# Tuning a minibinder against a DUF1330 protein

The target is a DUF1330 domain-containing protein from Alphaproteobacteria: MFQMLTCFNLKRGVGLEEFGAALESFISHLRETGLALGGSGVKRRCVETHLDTDRERGHEFFFVMDFRDKAQSDAAFDYLKARTPEGFRRHRAVFSRVRDQVFICWQDA

The starting design is a 65-residue minibinder: GPSPADQAFFRFALDMVREAMSGGPRSRAAKRAAKELVKEHPERLTDEQRSQLEFLLDQVDFDDD

In silico complex, binder last:
């Protein structure tokens, strides 16, 4: 499995439910086209725990994309880069609403 | 691997992209600068670095009508 964490903040005035709907539409589209296994939905950082030891990241929100392997993730990247209308519309709907985005990817060691 | 100068160039371009994604008062100027750096000096970037910068800059453009 290959997974990608997206760390981000919402732009001013963007509602969390509105963003969550856009994200679900994007994730579902990638699943339906065979480009992803799915995703986590929107998660909010919880700093009121000893387990959150990071003092450097300024991101409030996160989501995880799940891919079968790196090859599927590369295909998803190429698909989004090609700006196919169905993919572009949903990709833009998500990432036009965020700022400060950072992407961190991992797979089995 | 890339020279120290090329590594610094990529880091500088990435810093400009991060500023562009921040939505702050300098974000539009940072977007323009980052696009210029990638366009004028593609040989100083690996194919992967250039694709990454272009993908991120594309997201910054999503705000344009």
């Amino acid at each position: 499995m290959f997974q990608m964490l997206t760390c981000f903040n919402l732009k001013r005035g963007v509602g969390l439910e509105e963003f969550g709907a856009a994200l679900e539409s994007f994730i579902s589209h990638l699943r339906e086209t065979g480009l992803a296994l799915g995703g986590s939905g929107v998660k909010r950082r919880c700093v009121e725990t000893h387990l959150d030891t990071d003092r450097e990241r300024g991101h409030e929100f996160f989501f995880v994309m799940d891919f079968r392997d790196k090859a599927q993730s590369d295909a998803a990247f190429d698909y989004l880069k090609a700006r196919t209308p169905e993919g572009f519309r949903r990709h833009r709907a998500v990432f036009s609403r965020v700022r400060d985005q950072v992407f961190i990817c991992w797979q089995d060691a | 691997g890339p020279s120290p100068a090329d590594q610094a160039f990529f880091r500088f371009a990435l810093d400009m992209v991060r500023e562009a994604m921040s939505g702050g008062p300098r974000s539009r100027a940072a977007k323009r600068a980052a696009k210029e750096l990638v366009k004028e000096h593609p040989e100083r970037l690996t194919d992967e670095q250039r694709s990454q910068l272009e993908f991120l800059l594309d997201q910054v453009d999503f705000d344009d009508d």

The site spans the target's helical residues F77, F88, H91, R92, F95 and S96, strand residue F103, and loop residues including K11, R83, D100 and Q101. The binder meets it with its first helix, its third helix and the loop that follows. Every structure and binding outcome here comes from a prediction model, and none is measured.

Each mutant is built on, and compared with, the best design so far, called the working design. All edits are to the binder.

## The loop and first helix

We begin with F62V, and the predicted effect is negative. The binder's F62 lies against target F88, H91, R92, F95 and S96, a patch rich in rings. Valine is probably too short to cover it, and the model cannot place the mutant reliably.

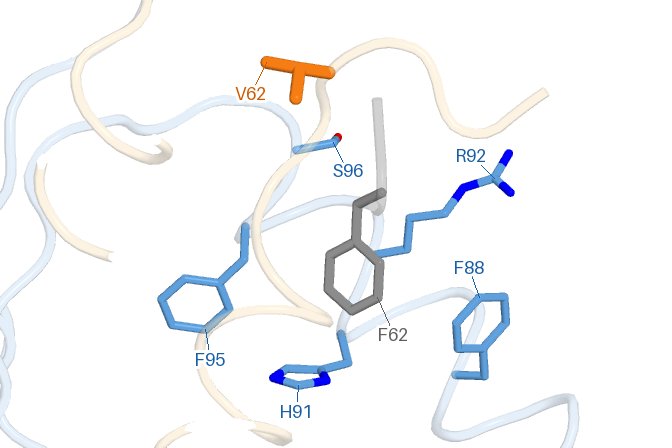
F62V laid onto the earlier pose near target F88, H91 and F95, with the old side chain gray, the new one orange and target residues blue. Each close-up shows one of several predicted models, with close polar atoms joined by dashes; the description keeps to bonds found in a majority of the models.

Pairing S22E with F62H also has a negative predicted effect. The binder's S22, in the first helix, only grazes target R99 and D100. Glutamate brings a charge there, while histidine offers the aromatic patch a smaller, more polar ring. No dependable pose emerges, and either edit could be responsible.

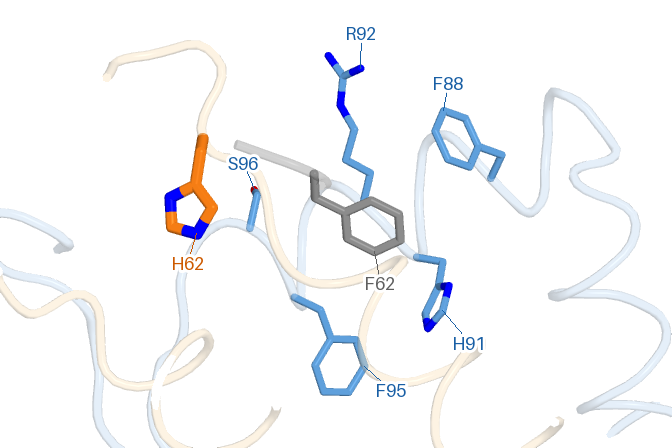
F62H laid onto the earlier pose, with target F88, H91, R92, F95 and S96.

For M21R, the predicted effect is strongly negative. The binder's M21 rests against target Q101 and forms a backbone-to-backbone hydrogen bond with D100. Arginine could make that bond too, so the likelier problem is a charged side chain replacing a greasy one. The mutant's placement is uncertain.

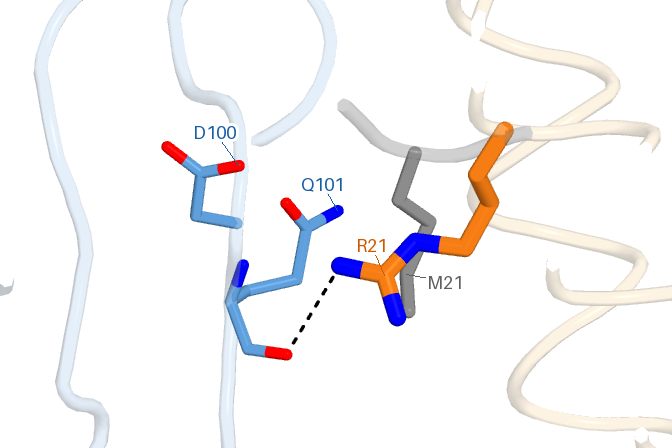
M21R beside target D100 and Q101.

## The third helix

F55A has a large negative predicted effect. The binder's F55 nestles against target F77 and H91, and alanine removes its ring entirely. The model finds no convincing pose, which suggests that this packing anchors the helix.

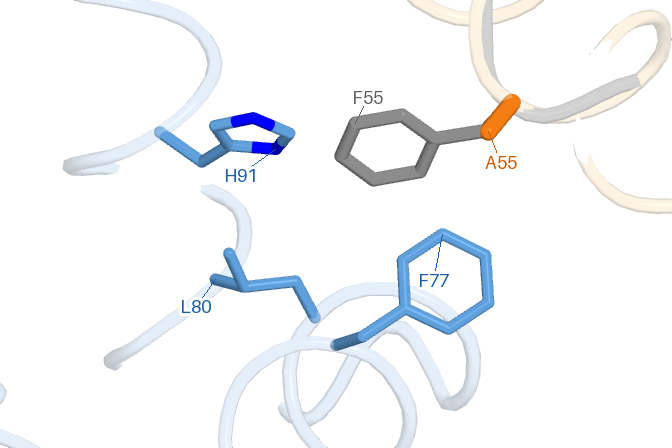
F55A laid onto the earlier pose, with target F77, L80 and H91.

With F55A and D63N together, the predicted effect is again strongly negative. Asparagine removes the charge behind the salt bridge from binder D63 to target K11, and the pose is unresolved. Since F55A does so much damage alone, we learn little about D63N.

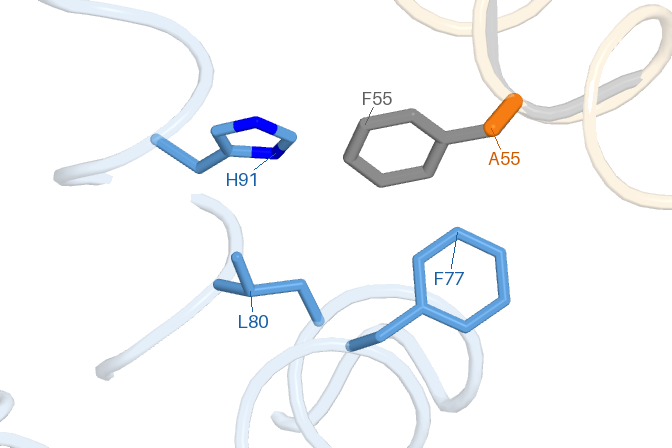
F55A from the double mutant laid onto the earlier pose, near target F77, L80 and H91.

Q59A comes out sharply negative in the prediction. The binder's glutamine both leans on target F95 and hydrogen-bonds to Q101. Alanine presumably lacks the reach for one job and has no polar tip for the other, and the mutant has no trustworthy pose.

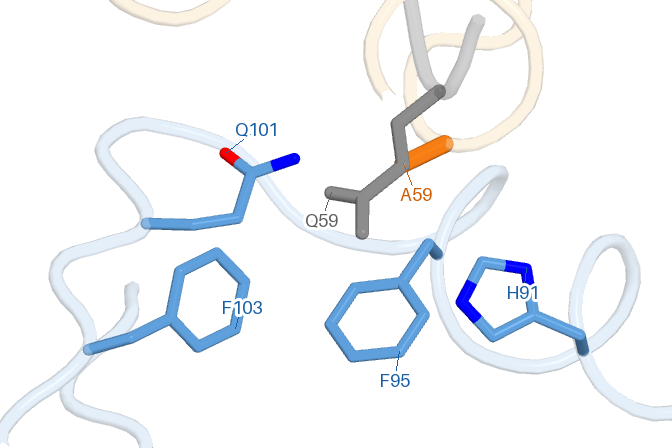
Q59A among target H91, F95, Q101 and F103.

## The loop at the aromatic patch

The predicted effect of F62Y is positive. Tyrosine keeps phenylalanine's contacts with target F88, H91, R92, F95 and S96, and adds a hydrogen bond to H91. The third helix gains as well: binder S51 hydrogen-bonds to target K81, F55 reaches target L80, and Q59 settles against target H91. A ring with a polar tip seems to suit this partly polar patch, and F62Y enters the working design.

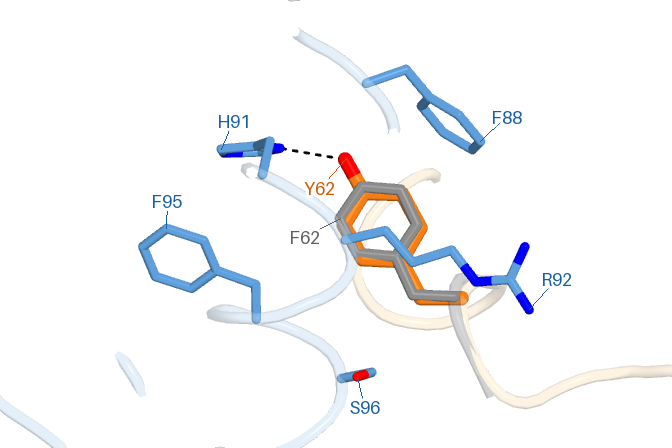
F62Y with target F88, H91, R92, F95 and S96.

Next is Y62T, whose predicted effect is negative. Threonine keeps a hydroxyl but drops the ring, and the model loses confidence in the placement. As with valine, a short branched side chain probably cannot span the patch.

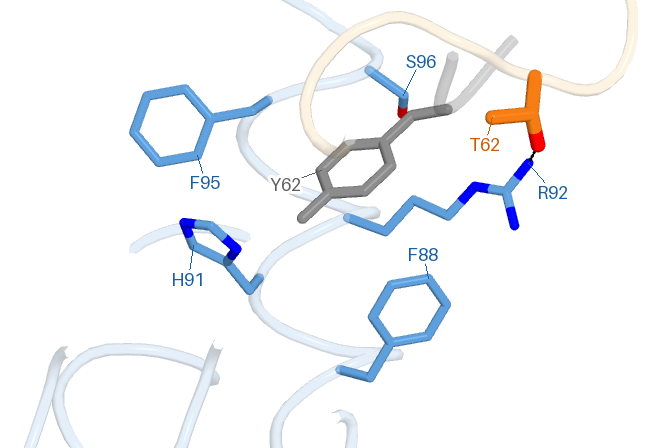
Y62T near target F88, H91, R92, F95 and S96.

D61L has a strongly positive predicted effect. The binder's D61 has no lasting contact with the target, whereas leucine tucks against target F88, H91, R92 and F95. The pose shifts, leaving binder Y62 at the margin, just brushing target K11, R92 and S96.

Along the third helix, F55 trades target L80 for M4 and F103, Q59 gains a hydrogen bond to target H91, and S51 lets go of target F77 and K81. Burying a hydrophobic side chain where there was an idle charge plausibly explains the gain. The working design takes up D61L.

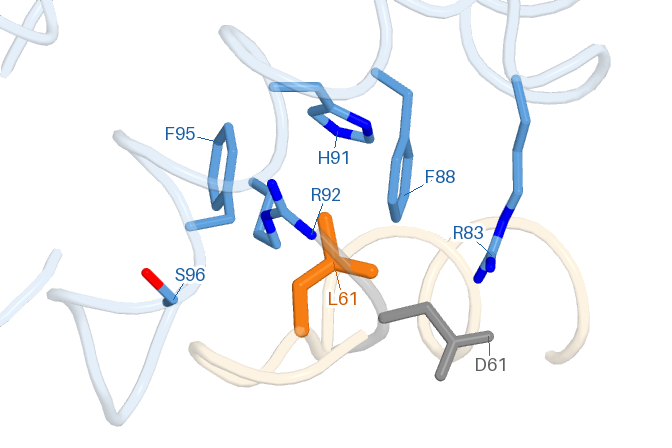
D61L with the old binder laid onto the new pose, among target F88, H91, R92 and F95.

For K39R plus Y62W, the prediction is positive. Neither lysine nor arginine at position 39, in the second helix, holds a contact with the target, and tryptophan skims target K11, R92 and S96 just as tyrosine does. Nearby, binder Q59 gains packing against target F95, and the L61 backbone hydrogen-bonds to target K11. The edited residues' own contacts do not explain the result, and neither edit can be credited alone. Both are carried forward.

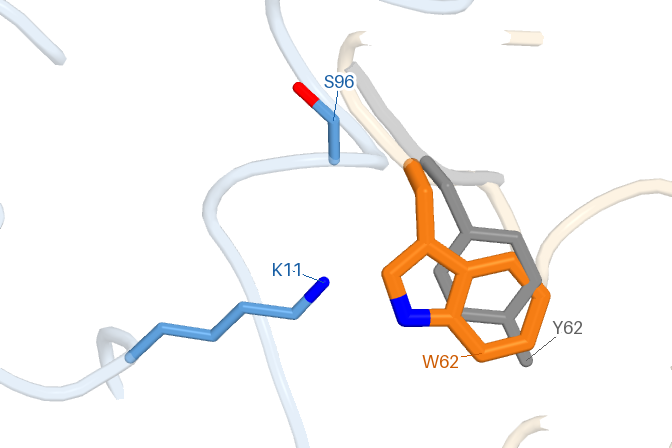
Y62W beside target K11 and S96.

## Where the third helix meets the loop

Combining Q59N with W62Y gives a large negative predicted effect. In the working design, Q59 hydrogen-bonds to target H91, lies against F95 and F103, and has a backbone hydrogen bond with Q101. The shorter asparagine keeps only a backbone hydrogen bond with H91.

The pose moves, bringing binder Y62 onto target F88, R92, F95 and S96. Binder F55 leaves target F103 for L80 and K81, and binder E54 loses its salt bridge to target K81. Tyrosine has already served at position 62, so suspicion falls on Q59N, though this mutant does not isolate it.

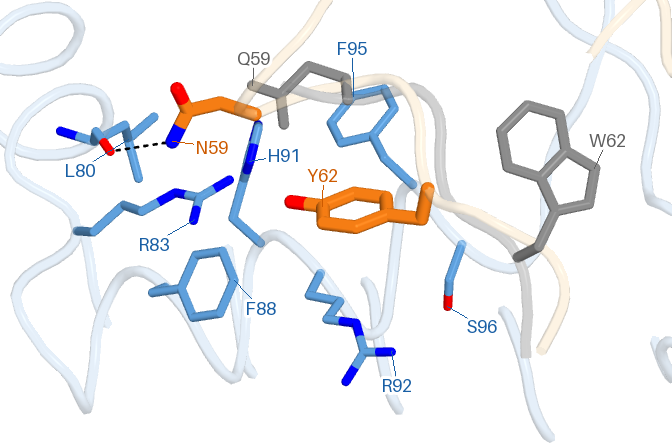
Q59N and W62Y with the old binder laid onto the new pose, near target F88, H91, R92 and F95.

With D63F, the predicted effect is heavily negative. The binder's D63 now hydrogen-bonds to target S96, and phenylalanine gives that up to lean on target K11. The binder shifts: its D58 gains a salt bridge to target R83, but F55 swaps target F103 for L80 and H91, and Q59 loses its hydrogen bond to target H91. The small polar residue may help hold the loop in register.

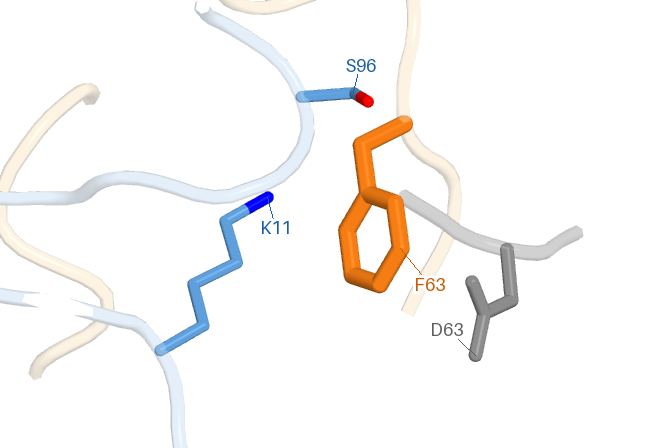
D63F with the old binder laid onto the new pose, beside target K11 and S96.

Q59R with V60N is also strongly negative in the prediction. Arginine puts a longer, charged side chain where glutamine fits among target H91, F95, Q101 and F103. Asparagine replaces a loop valine that has only glancing contact with target Q101. The model settles on no reliable pose, and the edits' shares cannot be separated.

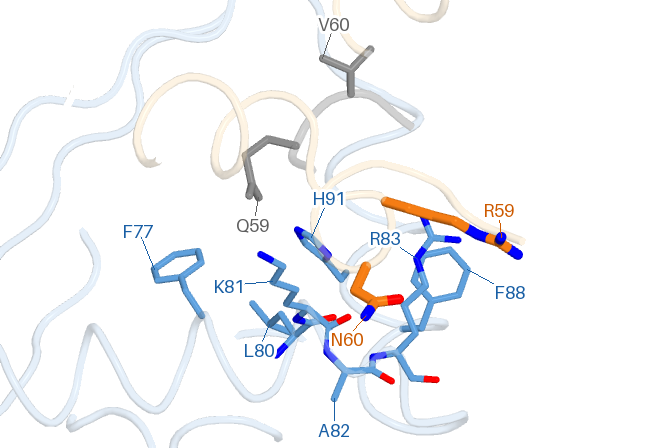
Q59R and V60N laid onto the earlier pose, with target F77, R83, F88 and H91.

The predicted effect of L56I is negative. Leucine, in the third helix, touches target F103, while isoleucine keeps no consistent contact. The salt bridge from binder E54 to target K81 disappears too. The two side chains are equally large, so where they branch is probably what matters.

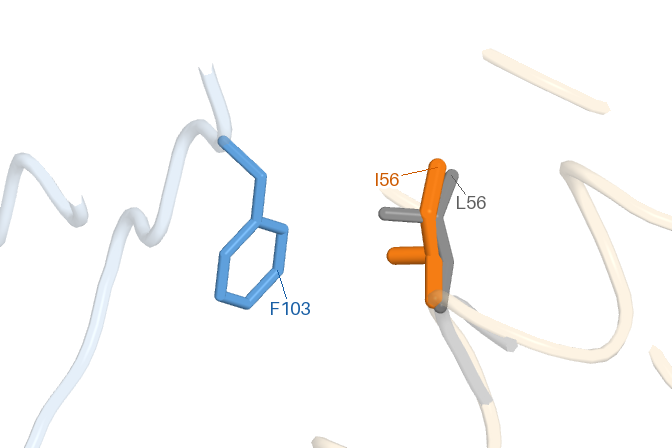
L56I next to target F103.

## The edge near R99 and D100

S22W and D63W together have a large negative predicted effect. One tryptophan replaces the serine that skirts target R99 and D100, and the other replaces the aspartate bonded to target S96. The pose becomes uncertain. Both put bulk beside polar surface, but either could be the cause.

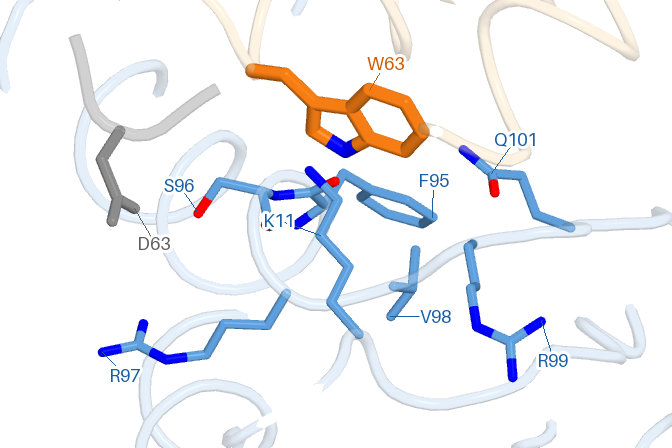
D63W laid onto the earlier pose, near target K11, F95, S96 and R99.

For S22E alone, the predicted effect is strongly negative, with no credible pose. Serine's faint contacts do not account for so large a loss. Glutamate may crowd this edge or repel target D100, close to the backbone bond made by binder M21.

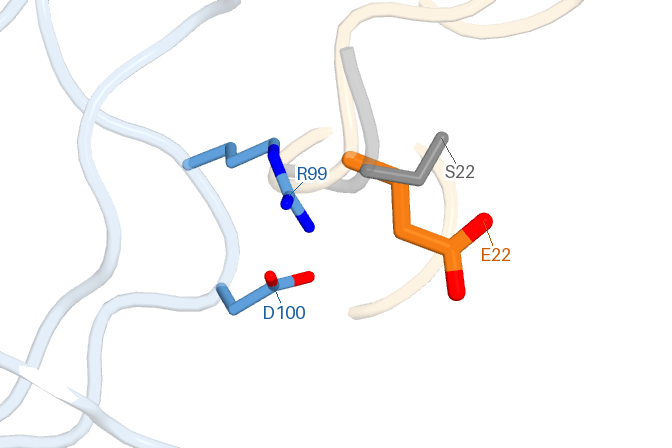
S22E beside target R99 and D100.

## What this target wants

The best design overall carries K39R, D61L and F62W, and its sequence is: GPSPADQAFFRFALDMVREAMSGGPRSRAAKRAAKELVREHPERLTDEQRSQLEFLLDQVLWDDD

Relative to the start, the predicted effect is strongly positive, and the model is confident in the interface.

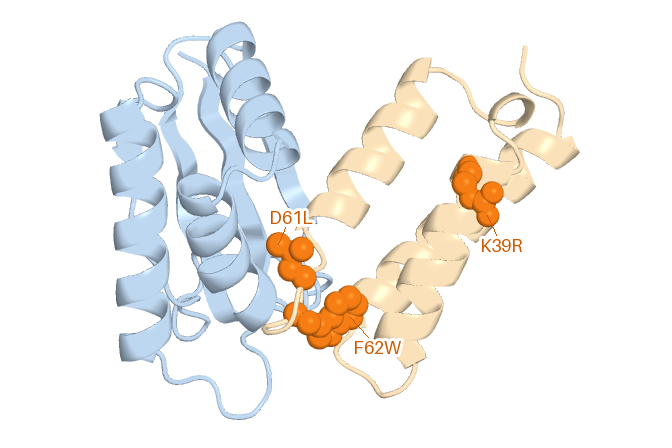
The final complex, with the target pale blue, the binder pale orange and side chains that differ from the start as orange spheres.

The predictions favor a hydrophobic core on the binder's third helix and loop: an aromatic ring at 55 against target M4, F77 and F103, leucine at 56 against F103, and leucine at 61 against F88, H91, R92 and F95. Between them, they favor glutamine at 59, which both packs and hydrogen-bonds. Position 62 does best with a large aromatic residue, though it sits at the rim once L61 is present.

Around that core, the predictions favor methionine at 21 against target Q101, a small serine at 22, and aspartate at 63 to bond with target S96. They argue against trimming 55 or 59, isoleucine at 56, short branched residues at 62, arginine at 21, glutamate at 22 and bulky rings at 63.